Target, a methyltransferase from Solitalea: MNNSSAAFDYFSSNKLFDSLYSLKTQQLSGKHWTPMAVAQKASAFLAADPGSKILDIGSGVGKFCFIAANLFEKNVFCGIEQRKELINEAEKVKLILEIENVSFIHGDFTKLNFDHYQHFYFYNSFFENLVEDEDYLIDNNATNSGLYQHYTDELHKMLNGRPSGTKVATYQSDHYEIPVGYQLLESHFNKKLNFWLKK

Starting nanobody, numbered sequentially along the chain: QVQLQESGGGLVQPGGSLRLSCAASGSIFSVDVNGWYRQDPGKGRELVALILGNGIAHYAGSVKGRFTISRDNAKNTVYLEMSSLKPEDTAVYYCNAIVLGPDGEVGAFWGQGTQVTVSS

Modelled complex:
Amino acid sequence: MNNSSAAFDYFSSNKLFDSLYSLKTQQLSGKHWTPMAVAQKASAFLAADPGSKILDIGSGVGKFCFIAANLFEKNVFCGIEQRKELINEAEKVKLILEIENVSFIHGDFTKLNFDHYQHFYFYNSFFENLVEDEDYLIDNNATNSGLYQHYTDELHKMLNGRPSGTKVATYQSDHYEIPVGYQLLESHFNKKLNFWLKK
Amino acid sequence: QVQLQESGGGLVQPGGSLRLSCAASGSIFSVDVNGWYRQDPGKGRELVALILGNGIAHYAGSVKGRFTISRDNAKNTVYLEMSSLKPEDTAVYYCNAIVLGPDGEVGAFWGQGTQVTVSS
Repeated sequence: MNNSSAAFDYFSSNKLFDSLYSLKTQQLSGKHWTPMAVAQKASAFLAADPGSKILDIGSGVGKFCFIAANLFEKNVFCGIEQRKELINEAEKVKLILEIENVSFIHGDFTKLNFDHYQHFYFYNSFFENLVEDEDYLIDNNATNSGLYQHYTDELHKMLNGRPSGTKVATYQSDHYEIPVGYQLLESHFNKKLNFWLKK
Repeated sequence: QVQLQESGGGLVQPGGSLRLSCAASGSIFSVDVNGWYRQDPGKGRELVALILGNGIAHYAGSVKGRFTISRDNAKNTVYLEMSSLKPEDTAVYYCNAIVLGPDGEVGAFWGQGTQVTVSS
């Protein structure tokens, strides 16, 4: 099942888990971090196939990945994140937790080969174009609408190329990223978390 | 380049107390987080206590209320105060330091360990 019985009061609440990160980084938790209950629900859907690899697109500080990996030892969770500061925080927490079925990629997901991953988690479709959000740590010089549309279009194309049986969980998405070939199976947390299956 | 040396382990009766020390030297200004871990031979290492850069401490559920982690920056030393010790606390205790470099590199440095044995 999960970790040794002695270990992990920091998986017991958002507050305890989030305290593993620097105070500066914690300022982002309310708007940009997957809540623990959401991560638990989403990972149960995505990790149903033992041994599968799940990609967290825009993984931030890795919170979804850590919570999911703690629950599903037989699966591998990979996060991709463009903001190096957040990757550094995720790698720090990985060292603290000593969780082995998690990895992180510092990079642009539009250049990543999705063929290595079976299922996908996606939260916050507003990448660098969230400059209006005071908690956002990246450079505010980016063109908001152009970047949002670019990443939305690229994610749509990449998900469209996935085989039948691909599962996607979206949290607080506007659904433009999800191609027509995906069927909505379930909605949770007042329709903020949605489970999709490619037909 | 952080060197860590644990001390203060030993044999103690159930209900007893020990204070572990972890002295740091080298590039200590880059240390962000200190932790105490413990391990029985042939088993996985488990986190016992953690102290973050801002002074907030975390504890494993099995030691919460009995163990206290603290850091003395003037002495470059991290402590683990252990009280109400139980036979299941028997282990080699390791301290560590998590270092954040100027380029965002993250590394962990470990001490050699100190044995704690709780038995009649």

All structures here are computed, and every binding outcome is a prediction drawn from a modeled interface rather than a measurement.

## Position 32

Q: Binder Asp32, in CDR1, forms a salt bridge with target Lys92. What does Asp32Gln do?

A: It is predicted to diminish binding sharply and is dropped. No reliable pose emerges. Losing the charge pair without gaining much nonpolar surface may be the cause.

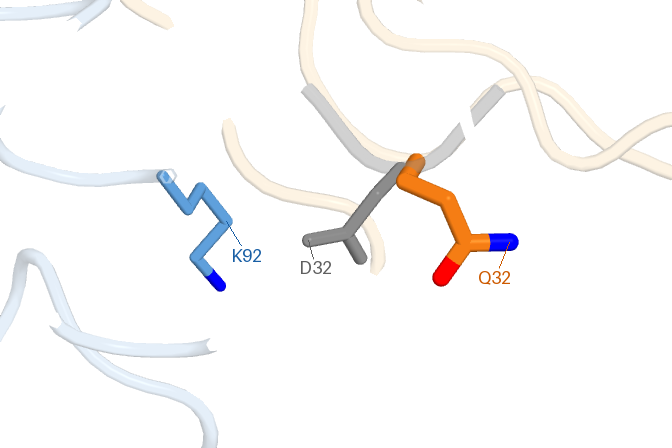
Asp32Gln overlaid on the parent's pose near target Lys92, with the old side chain gray, the new one orange and the target blue. Here and below, any dashes link polar atoms that lie close in one sampled model; the text goes by what most predictions agree on, which may be fewer bonds.

## Position 52

Q: In CDR2, Leu52 rests against target Leu20. How does Leu52Ile fare?

A: It scores above the parent sequence and replaces it. Isoleucine keeps the Leu20 contact, and its branching may fit better there. Other contacts shift too: the Gly104 backbone now hydrogen-bonds to target Lys84 instead of Asn88.

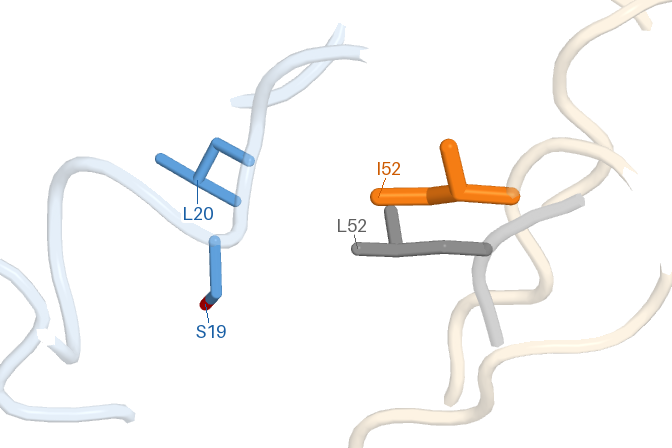
Leu52Ile beside target Ser19 and Leu20.

## Position 53

Q: Gly53 makes no lasting contact with the target. What follows from Gly53Asp?

A: The candidate outperforms in silico and is carried forward. Asp53 finds no steady partner either, so direct contacts do not explain the gain, though binder Asp32 no longer sits near the like charge of target Glu89.

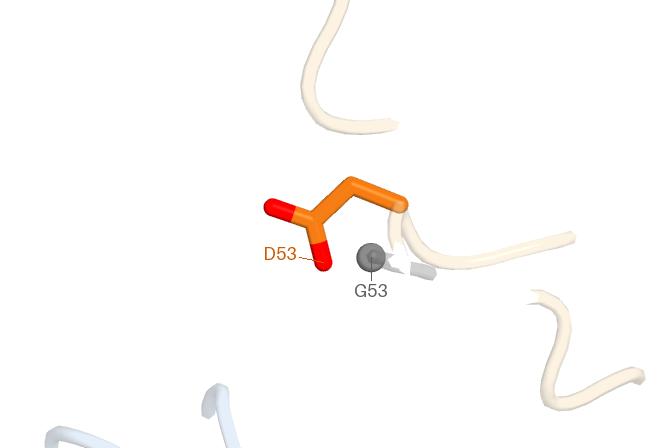
Gly53Asp, with no target residue close enough to draw.

## Positions 50 and 100

Q: Leu50 lies against target Ile96, while Leu100, in CDR3, grazes target Asn88. What about Leu50Phe/Leu100Met?

A: Predicted binding is about level, so the parent sequence stays. Phe50 reaches target Tyr10, Leu20 and Ile96, but binder Ile52 loses Leu20 and His58 loses Tyr10, suggesting that packing is merely redistributed. Met100 remains peripheral.

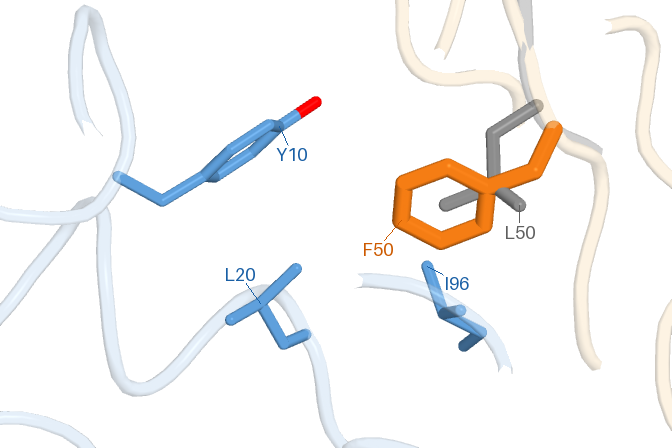
Leu50Phe among target Tyr10, Leu20 and Ile96.

## Positions 32 and 104

Q: Asp32 both packs and pairs with target Lys92, and the Gly104 backbone bonds to target Lys84. What does Asp32Leu/Gly104Asn bring?

A: The pair is predicted to boost binding and is kept. Leu32 still leans on Lys92, whose salt bridge passes to binder Asp53. Asn104 keeps the backbone bond, packs against Lys84 and adds a hydrogen bond to target Asn88. Either mutation could drive the gain, but an acid at 32 is evidently not essential.

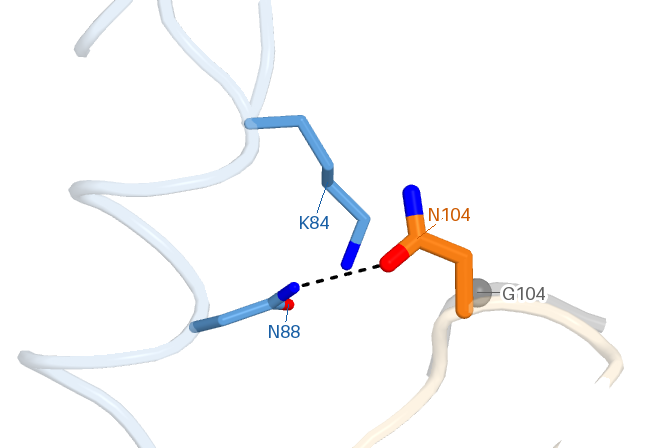
Gly104Asn beside target Lys84 and Asn88.

## Position 33

Q: Val33 sits against target Lys92 and Ile96. How does Val33Tyr compare?

A: It is a poorer predicted binder and is set aside. Tyr33 keeps only Ile96, and binder Asn54 loses its hydrogen bond to the target Ser19 backbone. The ring may be too bulky for this spot.

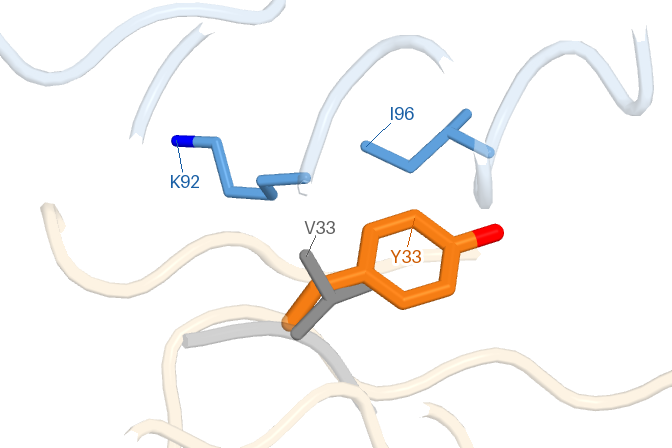
Val33Tyr with target Lys92 and Ile96.

## Positions 32, 33 and 104

Q: Leu32 touches target Lys92, Val33 touches Lys92 and Ile96, and Asn104 bonds to Lys84 and Asn88. What happens with Leu32Pro/Val33Ala/Asn104Tyr?

A: The candidate underperforms in silico and is dropped. Pro32 still meets Lys92, but Ala33 and Tyr104 only brush the target. The hydrogen bonds from binder positions 54 and 104 vanish along with the Asp53 salt bridge, which plausibly accounts for the decline.

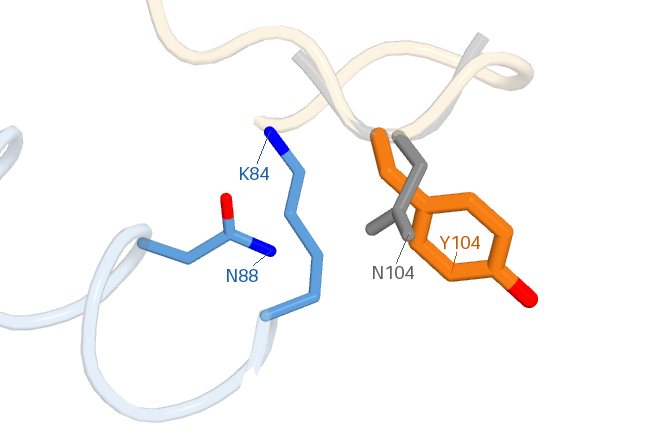
Asn104Tyr near target Lys84 and Asn88.

## Positions 59 and 106

Q: Tyr59 skims target Phe8, and Val106 nestles against target Asn88 and Glu91. How does Tyr59Phe/Val106Phe do?

A: It scores far below the parent sequence, which stays. No dependable pose is found. A ring at 106 may crowd the target helix, although the lost hydroxyl at 59 could also matter.

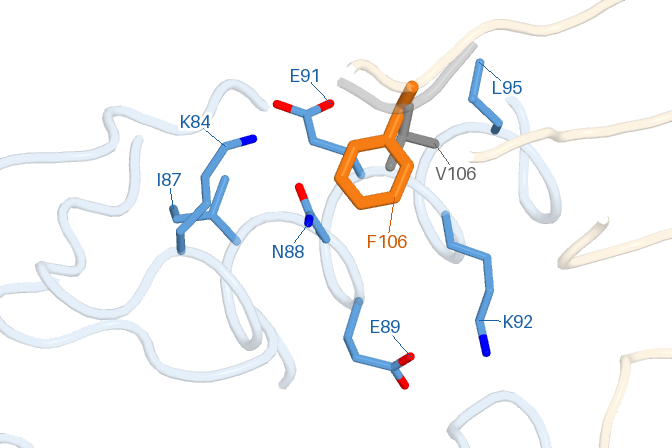
Val106Phe overlaid on the parent's pose, near target Asn88, Glu91, Lys92 and Leu95.

## Positions 54, 100 and 106

Q: Asn54 bonds to the backbone of target Ser19 and Tyr21 and touches Leu23, Leu100 grazes Asn88, and Val106 meets Asn88 and Glu91. What comes of Asn54Glu/Leu100Ser/Val106Arg?

A: Predicted binding diminishes greatly, and the candidate is discarded. Its placement is uncertain, so causes are tentative: glutamate cannot donate hydrogen bonds as asparagine does, and arginine may be too long for position 106.

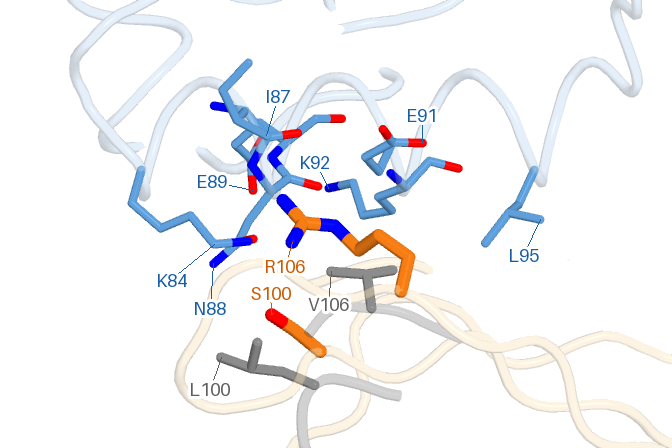
Val106Arg and Leu100Ser overlaid on the parent's pose, near target Lys84, Asn88, Glu91 and Lys92.

## Positions 54, 56 and 58

Q: Asn54 bonds to the target backbone at Ser19 and Tyr21, Ile56 barely reaches Ser19, and His58 lies on Phe8 and Tyr10. What is the effect of Asn54Ser/Ile56Leu/His58Val?

A: This better predicted binder becomes the parent sequence. Ser54 retains the Ser19 bond, Leu56 settles against Ser19, and Val58 contacts Phe8. Binder Ile52 also gains target Ile96. CDR2 may seat more snugly, though no single mutation can be credited.

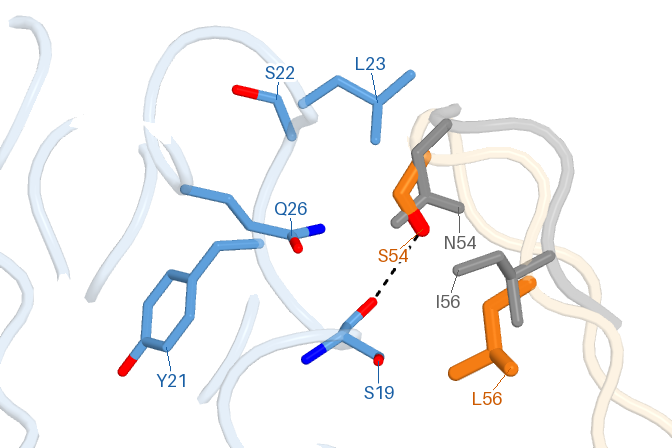
Asn54Ser and Ile56Leu near target Ser19, Tyr21, Ser22, Leu23 and Gln26.

## Position 108

Q: Ala108, in CDR3, touches target Leu95. What does Ala108Gln do?

A: It scores about even and is not adopted. Gln108 keeps the Leu95 contact, so there appears to be room for a longer side chain. Elsewhere, binder Asp53 gains target Ser22 while Ile98 loses target Ile96.

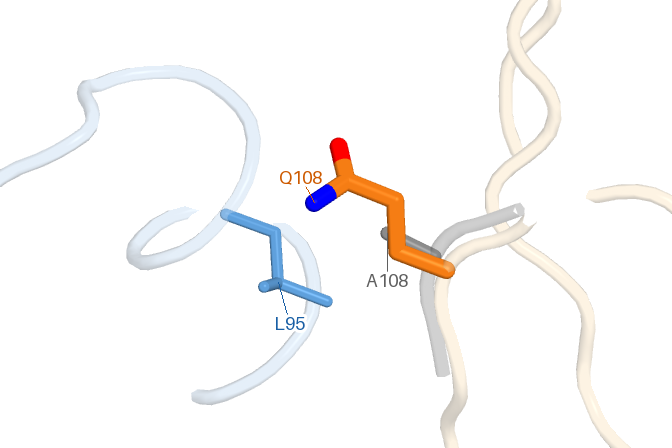
Ala108Gln beside target Leu95.

## Positions 54 and 56

Q: Ser54 bonds to the backbone of target Ser19, and Leu56 rests on that same residue. How does Ser54Ile/Leu56His fare?

A: It scores below the parent sequence and is dropped. Ile54, whose side chain cannot hydrogen-bond, has no steady contact, and His56 lies on target Leu23 instead. The Asp53 salt bridge and the Ile52 contact with target Ile96 also go, suggesting a loosened CDR2.

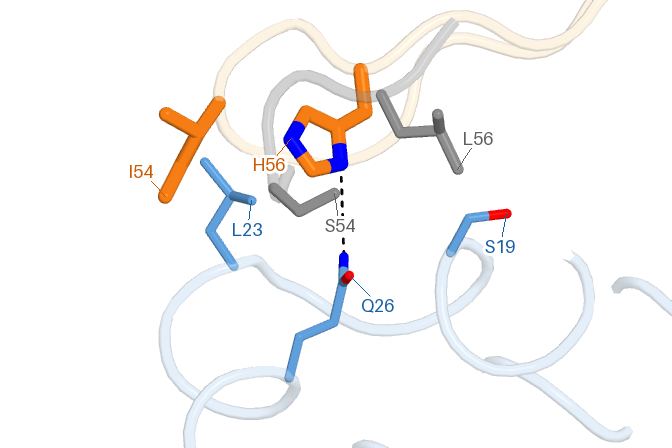
Ser54Ile and Leu56His near target Ser19, Leu23 and Gln26, with the old binder overlaid on the new pose.

## Positions 57, 107 and 108

Q: Ala57 has no steady target contact, Gly107 skims target Leu95, and Ala108 packs against it. What about Ala57Leu/Gly107Arg/Ala108Gln?

A: The trio outperforms in silico and is carried forward. Each position contacts the target much as before, leaving the gain unexplained. Since Ala108Gln alone is neutral, the benefit probably involves Leu57, Arg107 or the combination.

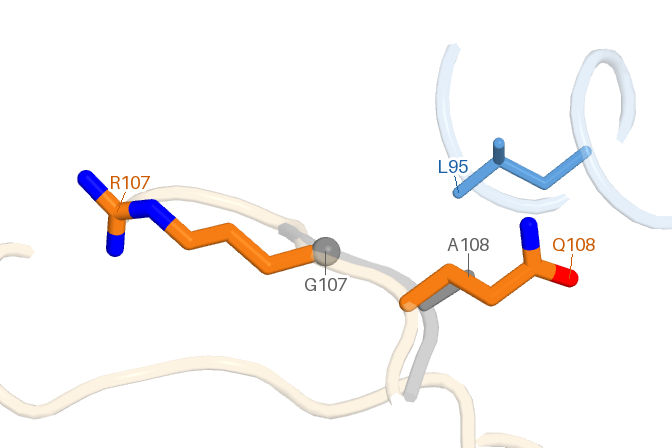
Ala108Gln and Gly107Arg near target Leu95.

## Position 107

Q: Arg107 only brushes target Leu95. What follows from Arg107Lys?

A: Predicted binding hardly changes, and arginine stays. Lys107 has no lasting target contact, so the choice between these basic side chains seems unimportant.

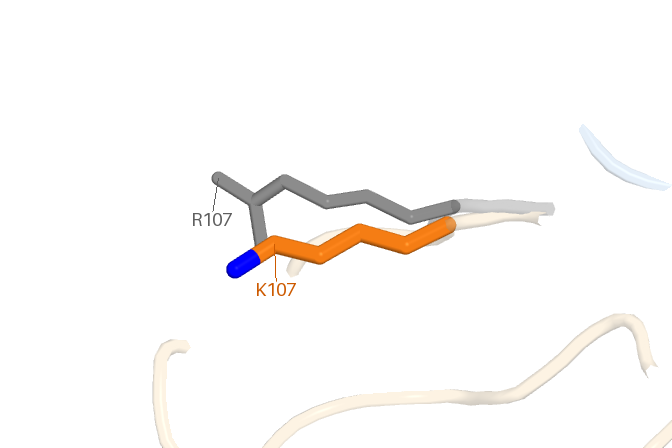
Arg107Lys, with no target residue close enough to draw.

## Positions 50 and 52

Q: Leu50 lightly touches target Tyr10 and Ile96, while Ile52 packs against Leu20 and Ile96. How does Leu50Val/Ile52Lys compare?

A: It is a far poorer predicted binder and is discarded. No trustworthy pose results. Placing a charge against a hydrophobic patch is the likely problem, though the shorter Val50 may contribute.

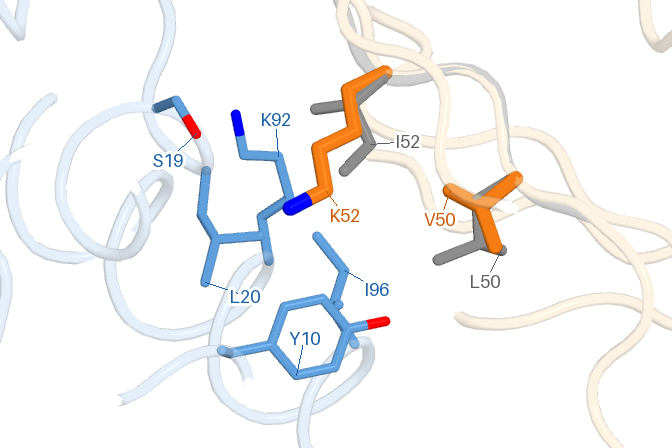
Ile52Lys and Leu50Val overlaid on the parent's pose, near target Tyr10, Ser19, Leu20, Lys92 and Ile96.

## Position 33 again

Q: Val33 still contacts target Lys92 and Ile96. What does Val33Ala do alone?

A: It scores on a par with the parent sequence, which is retained. Ala33 only grazes Ile96, so valine's packing seems to add little. This position apparently tolerates shrinking better than enlargement to tyrosine.

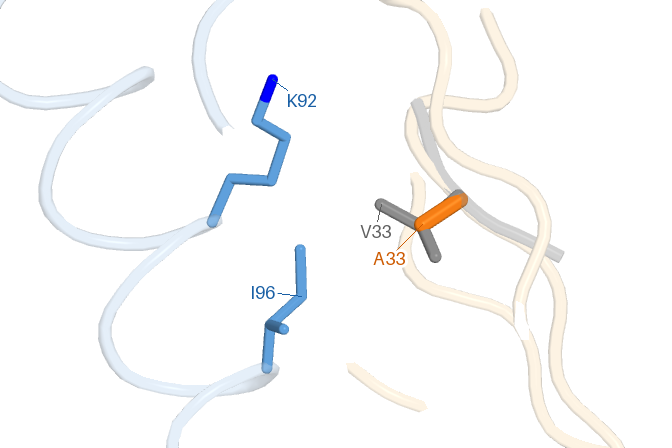
Val33Ala with target Lys92 and Ile96.

## Positions 50, 56 and 104

Q: Leu50 skims target Tyr10 and Ile96, Leu56 rests on Ser19, and Asn104 bonds to Lys84 and Asn88. What happens with Leu50Phe/Leu56Ala/Asn104Ala?

A: It underperforms by a wide margin in silico and is dropped. Phe50 packs against Ile96, but Ala56 barely reaches Ser19, and Ala104 keeps only the backbone bond to Lys84. Phe50 is tolerated in an earlier candidate, so the two alanines are the likelier cause.

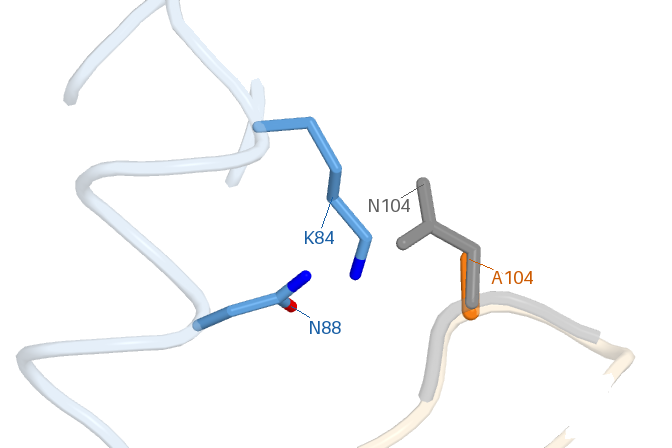
Asn104Ala near target Lys84 and Asn88.

## What the target favors

The best design comes from the Ala57Leu/Gly107Arg/Ala108Gln candidate and also carries Asp32Leu, Leu52Ile, Gly53Asp, Asn54Ser, Ile56Leu, His58Val and Gly104Asn. It is a far better predicted binder than the start, with a confidently modeled interface.

Its sequence: QVQLQESGGGLVQPGGSLRLSCAASGSIFSVLVNGWYRQDPGKGRELVALIIDSGLLVYAGSVKGRFTISRDNAKNTVYLEMSSLKPEDTAVYYCNAIVLGPDNEVRQFWGQGTQVTVSS

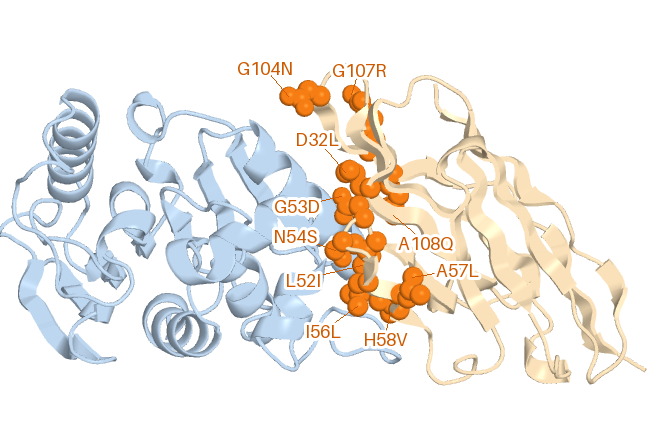
The final complex, with the target pale blue, the binder pale orange and side chains that differ from the start as orange spheres.

In CDR2, the predictions favor aliphatic side chains: Ile52 against target Leu20 and Ile96, Leu56 against Ser19, and Val58 against Phe8 and Tyr10. Position 54 suits a small hydrogen-bond donor for the target Ser19 backbone.

Around target Lys92, they favor nonpolar packing from binder Leu32, a small residue at 33 and a salt bridge from Asp53, despite the nearby target Glu89. In CDR3, Asn104 bonds to target Lys84 and Asn88, Glu105 pairs with Lys84, and compact Val106 fits against Asn88 and Glu91. Binder Ile98 and Gln108 cover target Leu95.

The predictions disfavor glutamine at 32 and tyrosine at 33. With less certainty, because these mutations come in groups, they also argue against lysine at 52, glutamate or isoleucine at 54, bulky residues at 106, and giving up Leu56 or Asn104.